The target is a bacterial protein containing a CHC2-type zinc finger domain.

Target sequence: MTFSSPSCDRAASARPVDCARINHAALSVLPLLLQRWLPDGRKEGREWVALNPRRIDRHPGSFKINLHTGRWSDFATEHRGGDPVSLAAYLFGLSYHDAARKIAVMLGLEDIP

Starting nanobody sequence: QVQLQESGGGLVQAGGSLRLSCTTSGFTNIDYAMSWFRQAPGEEREFVGAIRWFGDITDYADSVKGRFTISRDNAKNTFYLQMNSLKTEDTAVYYCAKPKGEAPGRSEEYMDYWGQGTQVTVSS

In silico complex, binder last:
């Protein structure tokens, strides 16, 4: 499975972020990350099902994250993504690069400036 | 132990400005978000805007975009809602709320803790 994220764009930093490495590490602990990010969610089969906090969402069921692949979608809208970094970018309103940095910090992968 | 307290409400003429404060205590994690909501008489509570505890990420309801700005002062454990170009339809009780998770949220069902509210009245 290829991560669908090329090298991350530079934000205010001159150094690239290894998004493929970060996505791989995030997948290995994705349920722990989702418990922090989306504590209202629960595991249903191979997916984490939760309220989408980016919209007025009163009933969980349409916002799903595949725990094996990190792919996610909100079936009530057109929002979707292919990896945990894109999920964090969506949830926190961050660039892809800054979302990768957030995950790297959370996981102790701080070779990143 | 978590406490939220809004202040700064009052009476203001249309076209005027007002700044609300949300003072927080009992928080143990500096990487958290805060949302502002409002409720006019006889209406459901509606989302106004949200901000993360640090960083520049904000999100606003379409009805206030361009007029309202959320900011924070980490040294004072305080979030602000700056309201400019106020309209009579902005009249409401304004609440700050802490989401259940680290992600900011638009849905009141996603909130754990609420302040008591502060009244904003915009007269014509």

The site combines helical residues, including R36, W37, L91 and F92, with loops carrying D40 and the stretch from P53 to R58. The nanobody reaches it through its CDR2 and CDR3 loops. Every structure here is computed, as is every verdict on whether an edit helps, harms or preserves binding; none is measured. Numbering runs sequentially along each chain, with no antibody scheme. Each mutant is built on and compared with the running best, initially the starting design.

## Mutant 1

Binder K100 rests against target D40, S107 grazes target R55, I56 and D57, and CDR1 residue N29 has no steady contact. What do N29S, K100H and S107E do together?

They are predicted to be deleterious, and are dropped. No reliable pose emerges, but histidine, shorter and mostly uncharged, may suit the acidic D40 less well than lysine.

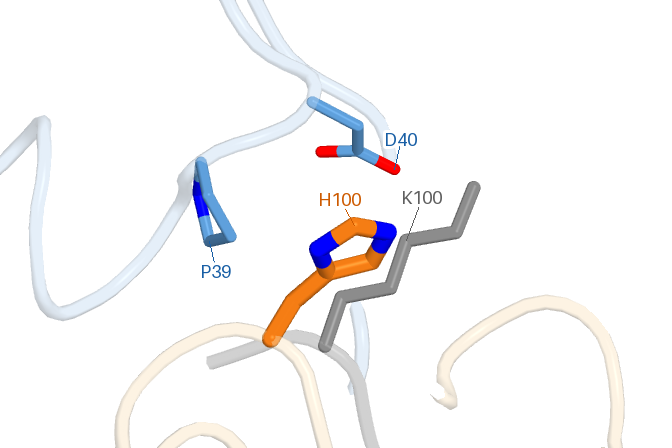
K100H is shown near target P39 and D40, with the old side chain gray, the new one orange and target residues blue. The close-ups each come from a single predicted structure, whose polar contacts are dashed; the text goes by what most predictions agree on, which may be fewer bonds.

## Mutant 2

In CDR3, G101 skims target R36, W37 and P39, and A103 leans on target F92. Binder R106 lies against target R54 and R55, with a backbone hydrogen bond to target P53. How do G101Q, A103F and R106W fare?

This mutant is less likely to bind, by the model, and cannot be placed with confidence. Enlarging two small residues may crowd the loop.

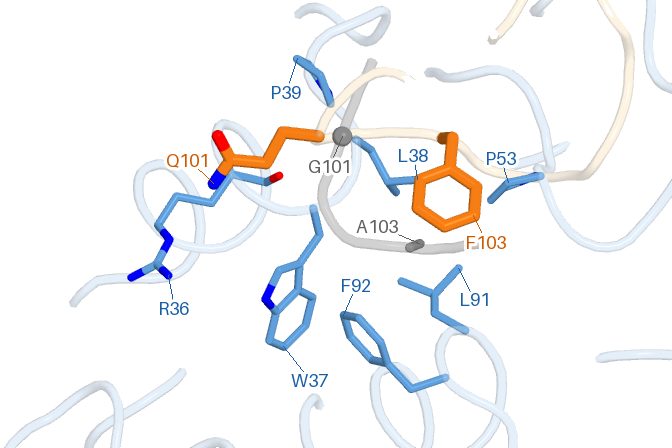
A103F and G101Q are overlaid on the earlier pose near target R36, W37 and F92.

## Mutant 3

CDR2 residue I57 touches target G93 and L94, while binder A103 and P104 both meet target F92. What follows from I57F, A103G and P104I?

The modelled interface deteriorates, leaving no dependable pose. Adding glycine while removing proline could loosen the loop over F92, though the CDR2 edit may also contribute.

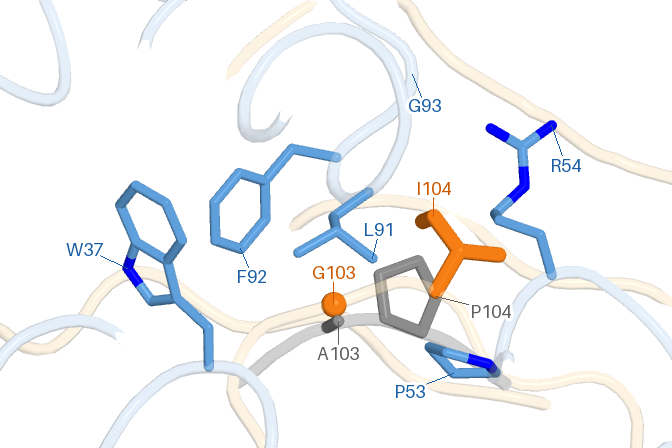
P104I and A103G appear with target W37, P53, L91 and F92.

## Mutant 4

Suppose K100R changes the lysine beside target D40, and G101L the glycine near target R36, W37 and P39. Which way does the prediction move?

The pair is expected to reduce affinity, and its contacts are uncertain. Arginine keeps the positive charge, so its larger head or a lack of room for leucine is a plausible cause.

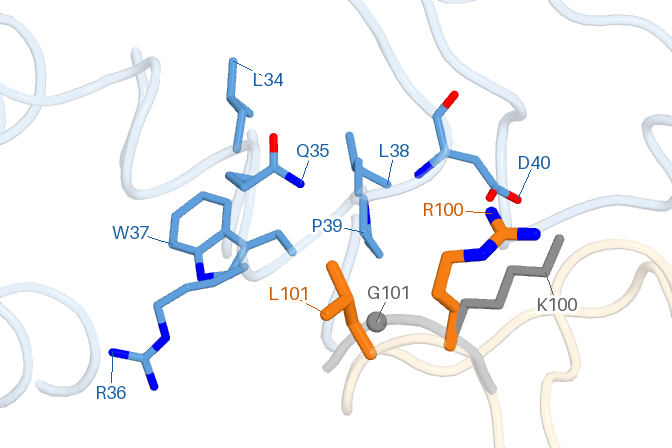
G101L and K100R are laid onto the earlier pose beside target R36, W37, P39 and D40.

## Mutant 5

Binder E102 forms a salt bridge and a backbone hydrogen bond with target R36, and also touches target F92. Binder R106 lines target P53 to R55. What happens with E102N and R106Y?

Binding becomes less likely, by the model, and no clear pose is found. Neutral asparagine cannot form the salt bridge, which may explain part of the loss.

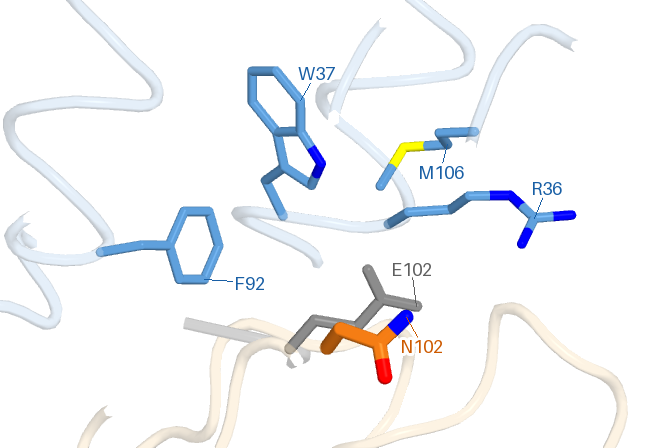
E102N is shown among target R36, W37, F92 and M106.

## Mutant 6

Binder A103 contacts target F92, G105 brushes target P53, and R106 bonds to that proline's backbone. What would you expect of A103R, G105V and R106K?

The combination is predicted to be deleterious. Without a trustworthy pose the cause is open, but arginine and valine may be too bulky for positions that held small residues.

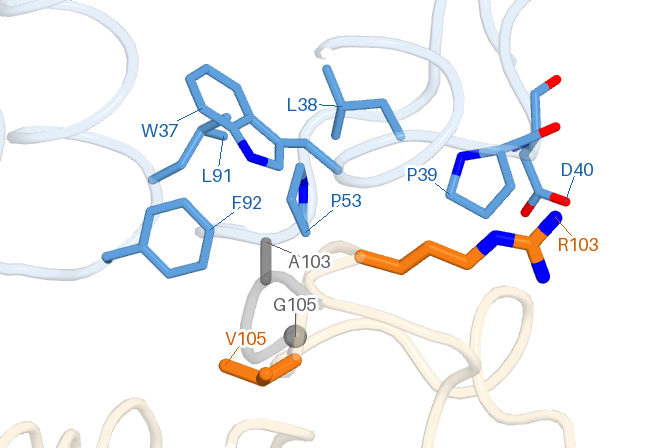
A103R and G105V are superimposed on the earlier pose near target W37, P53 and F92.

## Mutant 7

Among the binder's acids, D59 in CDR2 has no steady partner, E102 pairs with target R36, and E109 just reaches target L51. Where do D59P, E102I and E109R lead?

The modelled interface deteriorates and the pose is unresolved. Losing the charge opposite R36 is one candidate cause; backbone strain from proline is another.

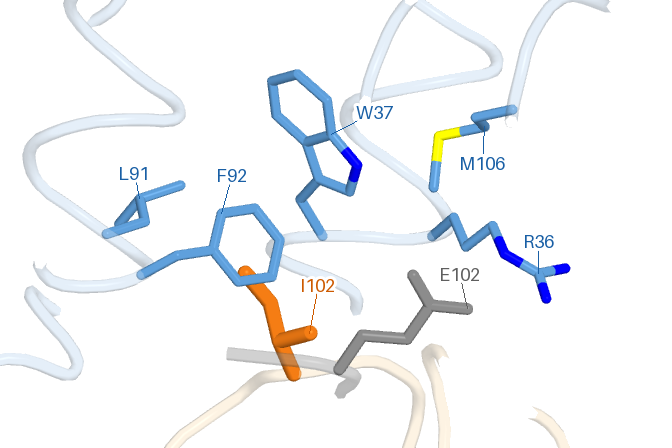
E102I is drawn with target R36, W37, L91 and F92.

## Mutant 8

D31E alters a CDR1 residue with no lasting contact, while A103W and P104V replace two residues lying on target F92. How does the design respond?

It is less likely to bind, by the model, with no settled placement. Tryptophan could suit an aromatic surface chemically, yet may not fit where alanine sits.

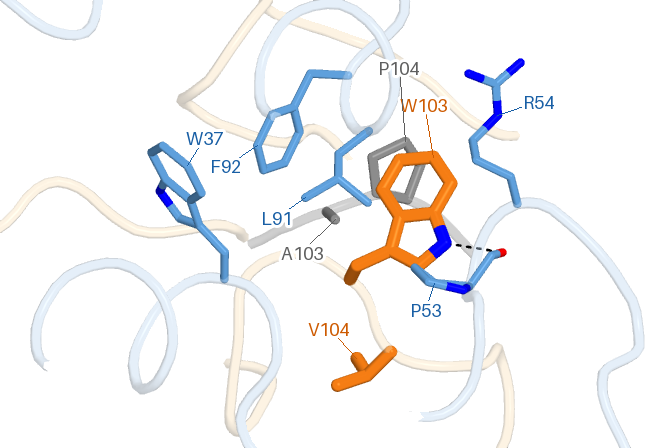
A103W and P104V are seen near target W37, P53 and F92.

## Mutant 9

What if E102N, at the glutamate paired with target R36, comes with I30S, at a CDR1 position that makes no steady contact?

These edits are expected to reduce affinity, and yield no reliable pose. Suspicion falls on the missing salt bridge, although I30S could act indirectly through loop shape.

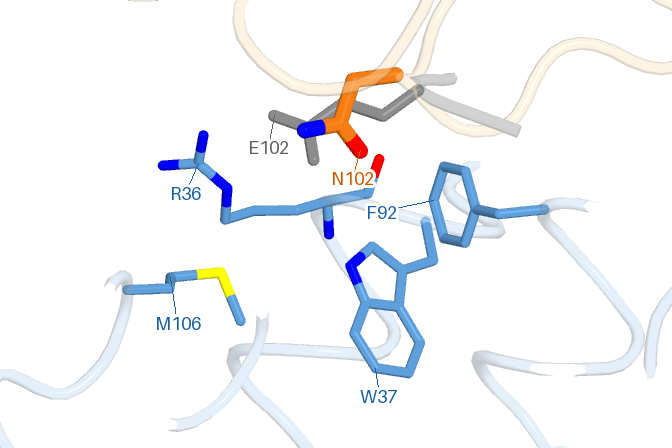
E102N appears beside target R36, W37, F92 and M106.

## Mutant 10

Take again binder D59, without a steady partner, E102, on target R36 and F92, and E109, grazing target L51. What comes of D59Y, E102V and E109V?

The set is predicted to be deleterious, and new contacts cannot be assigned. Any nonpolar contact valine offers F92 probably fails to replace the charge pairing with R36.

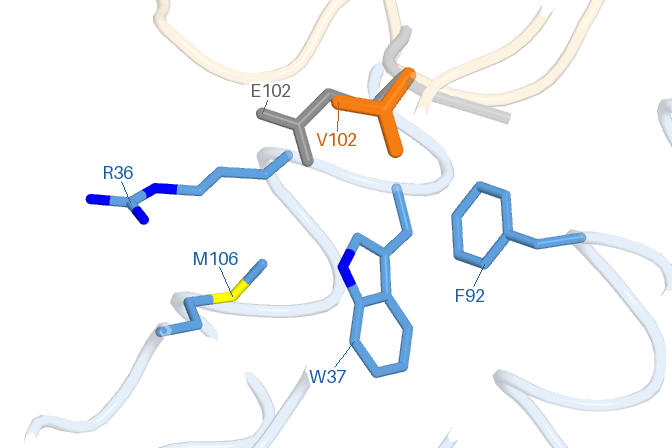
E102V is pictured with target R36, W37, F92 and M106.

## Mutant 11

E102D shortens the acid facing target R36, and G105A adds a methyl group to the glycine skimming target P53. What is their effect?

The modelled interface deteriorates, with no convincing pose. The charge survives, so glutamate's reach may matter, or the loop may depend on glycine's backbone freedom.

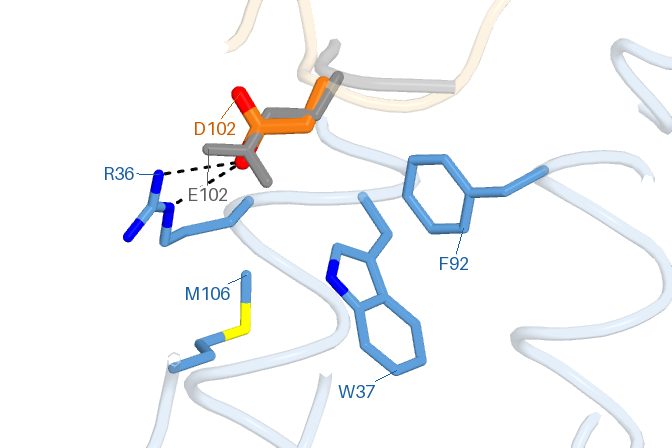
E102D is displayed near target R36, W37, F92 and M106.

## Mutant 12

Binder I57 meets target G93 and L94, K100 meets target D40, and R106 meets target P53 to R55. How do I57W, K100S and R106D compare?

They are expected to reduce affinity, so the starting design remains the running best. The pose is uncertain, but serine gives up any charge attraction to D40, and tryptophan may crowd CDR2.

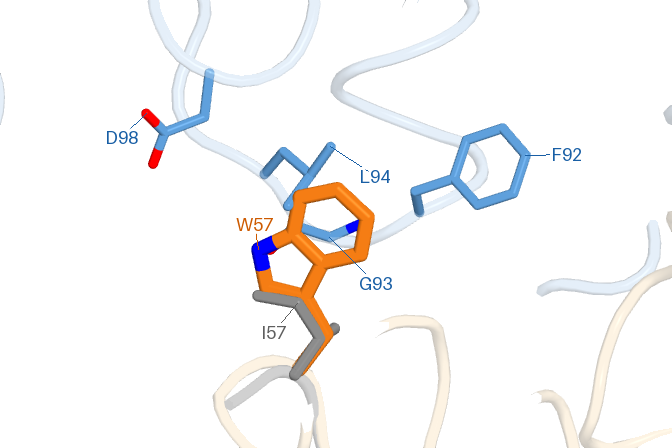
I57W is overlaid on the earlier pose by target F92, G93, L94 and D98.

## Mutant 13

Binder P104 sits on target F92, and S107 lightly touches target R55, I56 and D57. What do P104L and S107Y bring?

This mutant is far more likely to bind, by the model, and becomes the running best. The pose shifts: L104 settles against target L38 and P53, and Y107 against target R54, R55 and I56. Binder W53 gains contact with target W37 and F92, and binder I57 with F92.

In exchange, binder R106 and Y110 lose their hydrogen bonds to target P53 and W37, respectively, and E102 loses its packing against target R36. The larger side chains plausibly bury more surface, but neither edit can be credited alone.

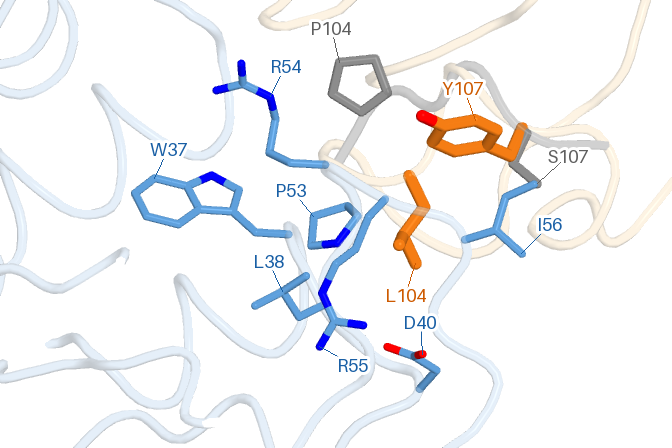
S107Y and P104L are shown near target L38 and P53 to I56, with the old binder laid onto the new pose.

## Mutant 14

In this running best, binder N29 and R106 have no steady contact, and F54 in CDR2 only brushes target R36. What of N29F, F54N and R106K?

They are predicted to be strongly beneficial, and all are carried forward. F29 and N54 make no steady contact, and K106 merely grazes target P53. Elsewhere, binder R52 gains hydrogen bonds to the backbone of target F92 and G93, and E102 again nestles against target R36. Binder W53 leaves target W37 and M106, and binder I57 leaves target F92.

The edited residues' own contacts do not explain the gain; an indirect adjustment of CDR2 is possible.

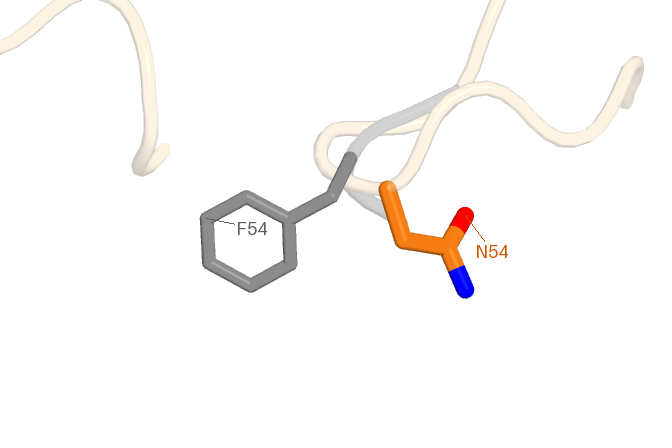
F54N is shown with the old binder laid onto the new pose and no target residue close enough to draw.

## Mutant 15

Binder E102 now touches target R36, W37 and F92, keeping its salt bridge and backbone bond to R36. Y107 lies along target R55 and I56. How do E102S and Y107M turn out?

They are expected to reduce affinity sharply, and are not kept. No credible pose remains. Serine lacks glutamate's charge and reach, and methionine lacks tyrosine's flat ring, so two anchors may weaken together.

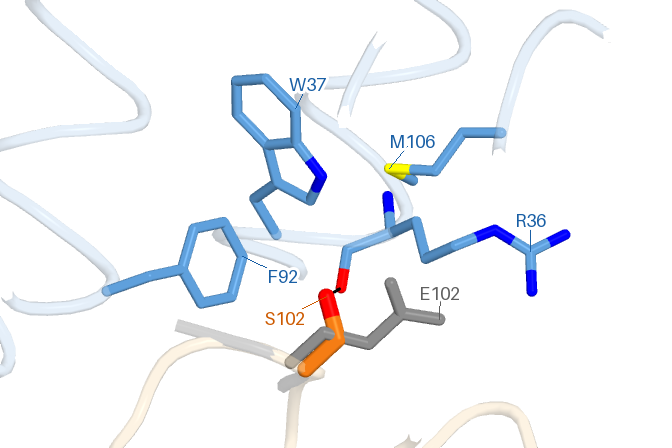
E102S is viewed with target R36, W37, F92 and M106.

## Mutant 16

In the running best, binder D31 forms a salt bridge with target R36, and Y110 rests on target P53. What results from D31Y and Y110R?

The modelled interface deteriorates greatly, and the running best stands. Y31 lies against target R36 and M106, and R110 forms a salt bridge with target D40. Binder A103 gains packing with target W37 and F92, while L104 gains target P53 but loses F92 and its backbone bond to target L91. The new contacts apparently do not repay those given up.

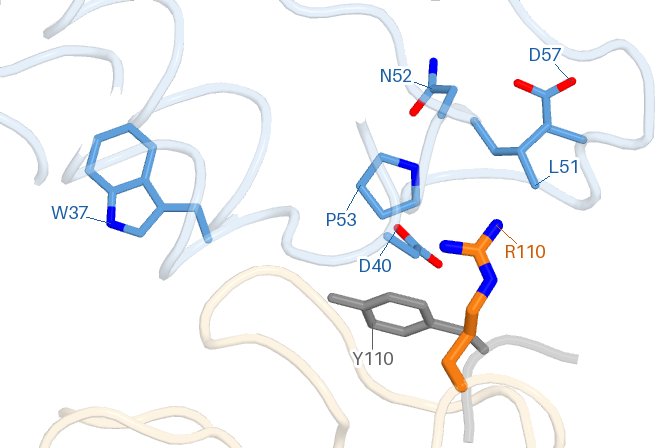
Y110R is shown near target W37, D40, L51 and P53.

## Mutant 17

Binder G105 skims target P53, while Y107 covers target R55 and I56. Where do G105R and Y107N take the design?

It becomes far less likely to bind, by the model, and both edits are dropped. R105 pairs with target D40, bonds to the backbone of target L51 and touches P53, while N107 keeps only target I56. Hydrogen bonds from binder R52 to target G93 and from binder L104 to target L91 vanish. Arginine may pull the loop out of position, and asparagine probably covers too little surface.

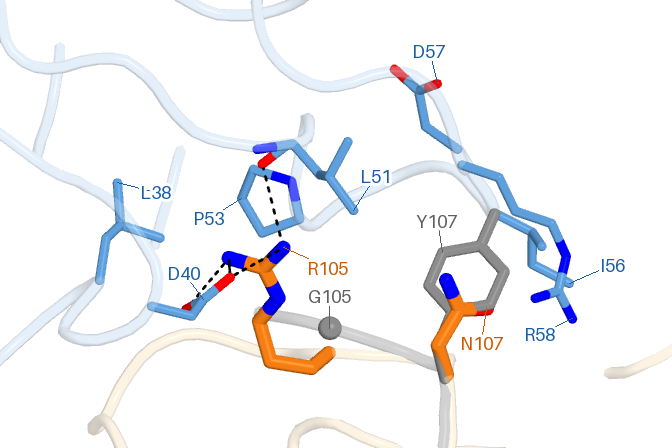
Y107N and G105R appear near target D40, L51, P53 and I56, with the old binder laid onto the new pose.

## What the target wants

The overall best is mutant 14, carrying N29F, F54N, P104L, R106K and S107Y. Its interface is confidently modelled, and it is predicted to be far more likely to bind than the start.

Its sequence: QVQLQESGGGLVQAGGSLRLSCTTSGFTFIDYAMSWFRQAPGEEREFVGAIRWNGDITDYADSVKGRFTISRDNAKNTFYLQMNSLKTEDTAVYYCAKPKGEALGKYEEYMDYWGQGTQVTVSS

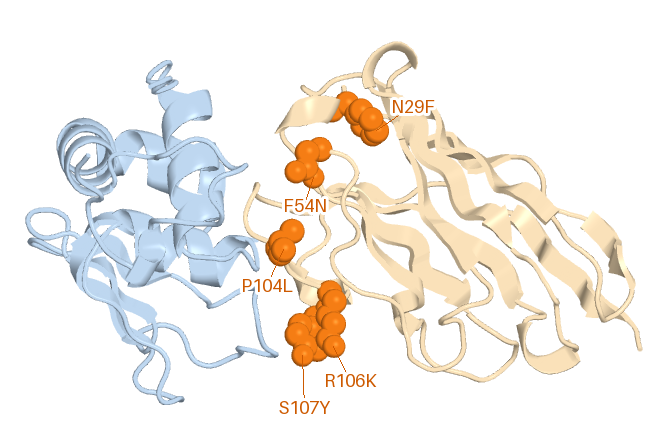
The whole final complex has the target in pale blue, the binder in pale orange and side chains that differ from the start as orange spheres.

The predictions favor a CDR3 with glutamate at 102, long enough to pair with target R36 while touching W37 and F92. Beside it they favor a small A103 and a nonpolar L104, whose backbones bond to target W37 and L91, respectively. Aromatic Y107 and Y110 cover the target loop at R55, I56 and P53. From CDR2, R52 bonds to the backbone of target F92 and G93, and W53 lies against target F92 and K102. Complementary charges complete the interface: binder D31, K100 and E109 pair with target R36, D40 and R58.

The predictions disfavor mutants that replace binder E102 or K100, enlarge G101, A103 or G105, or give up either of those tyrosines, even when a new salt bridge to target D40 appears. Because the edits always come in groups, each preference for a single position remains an inference.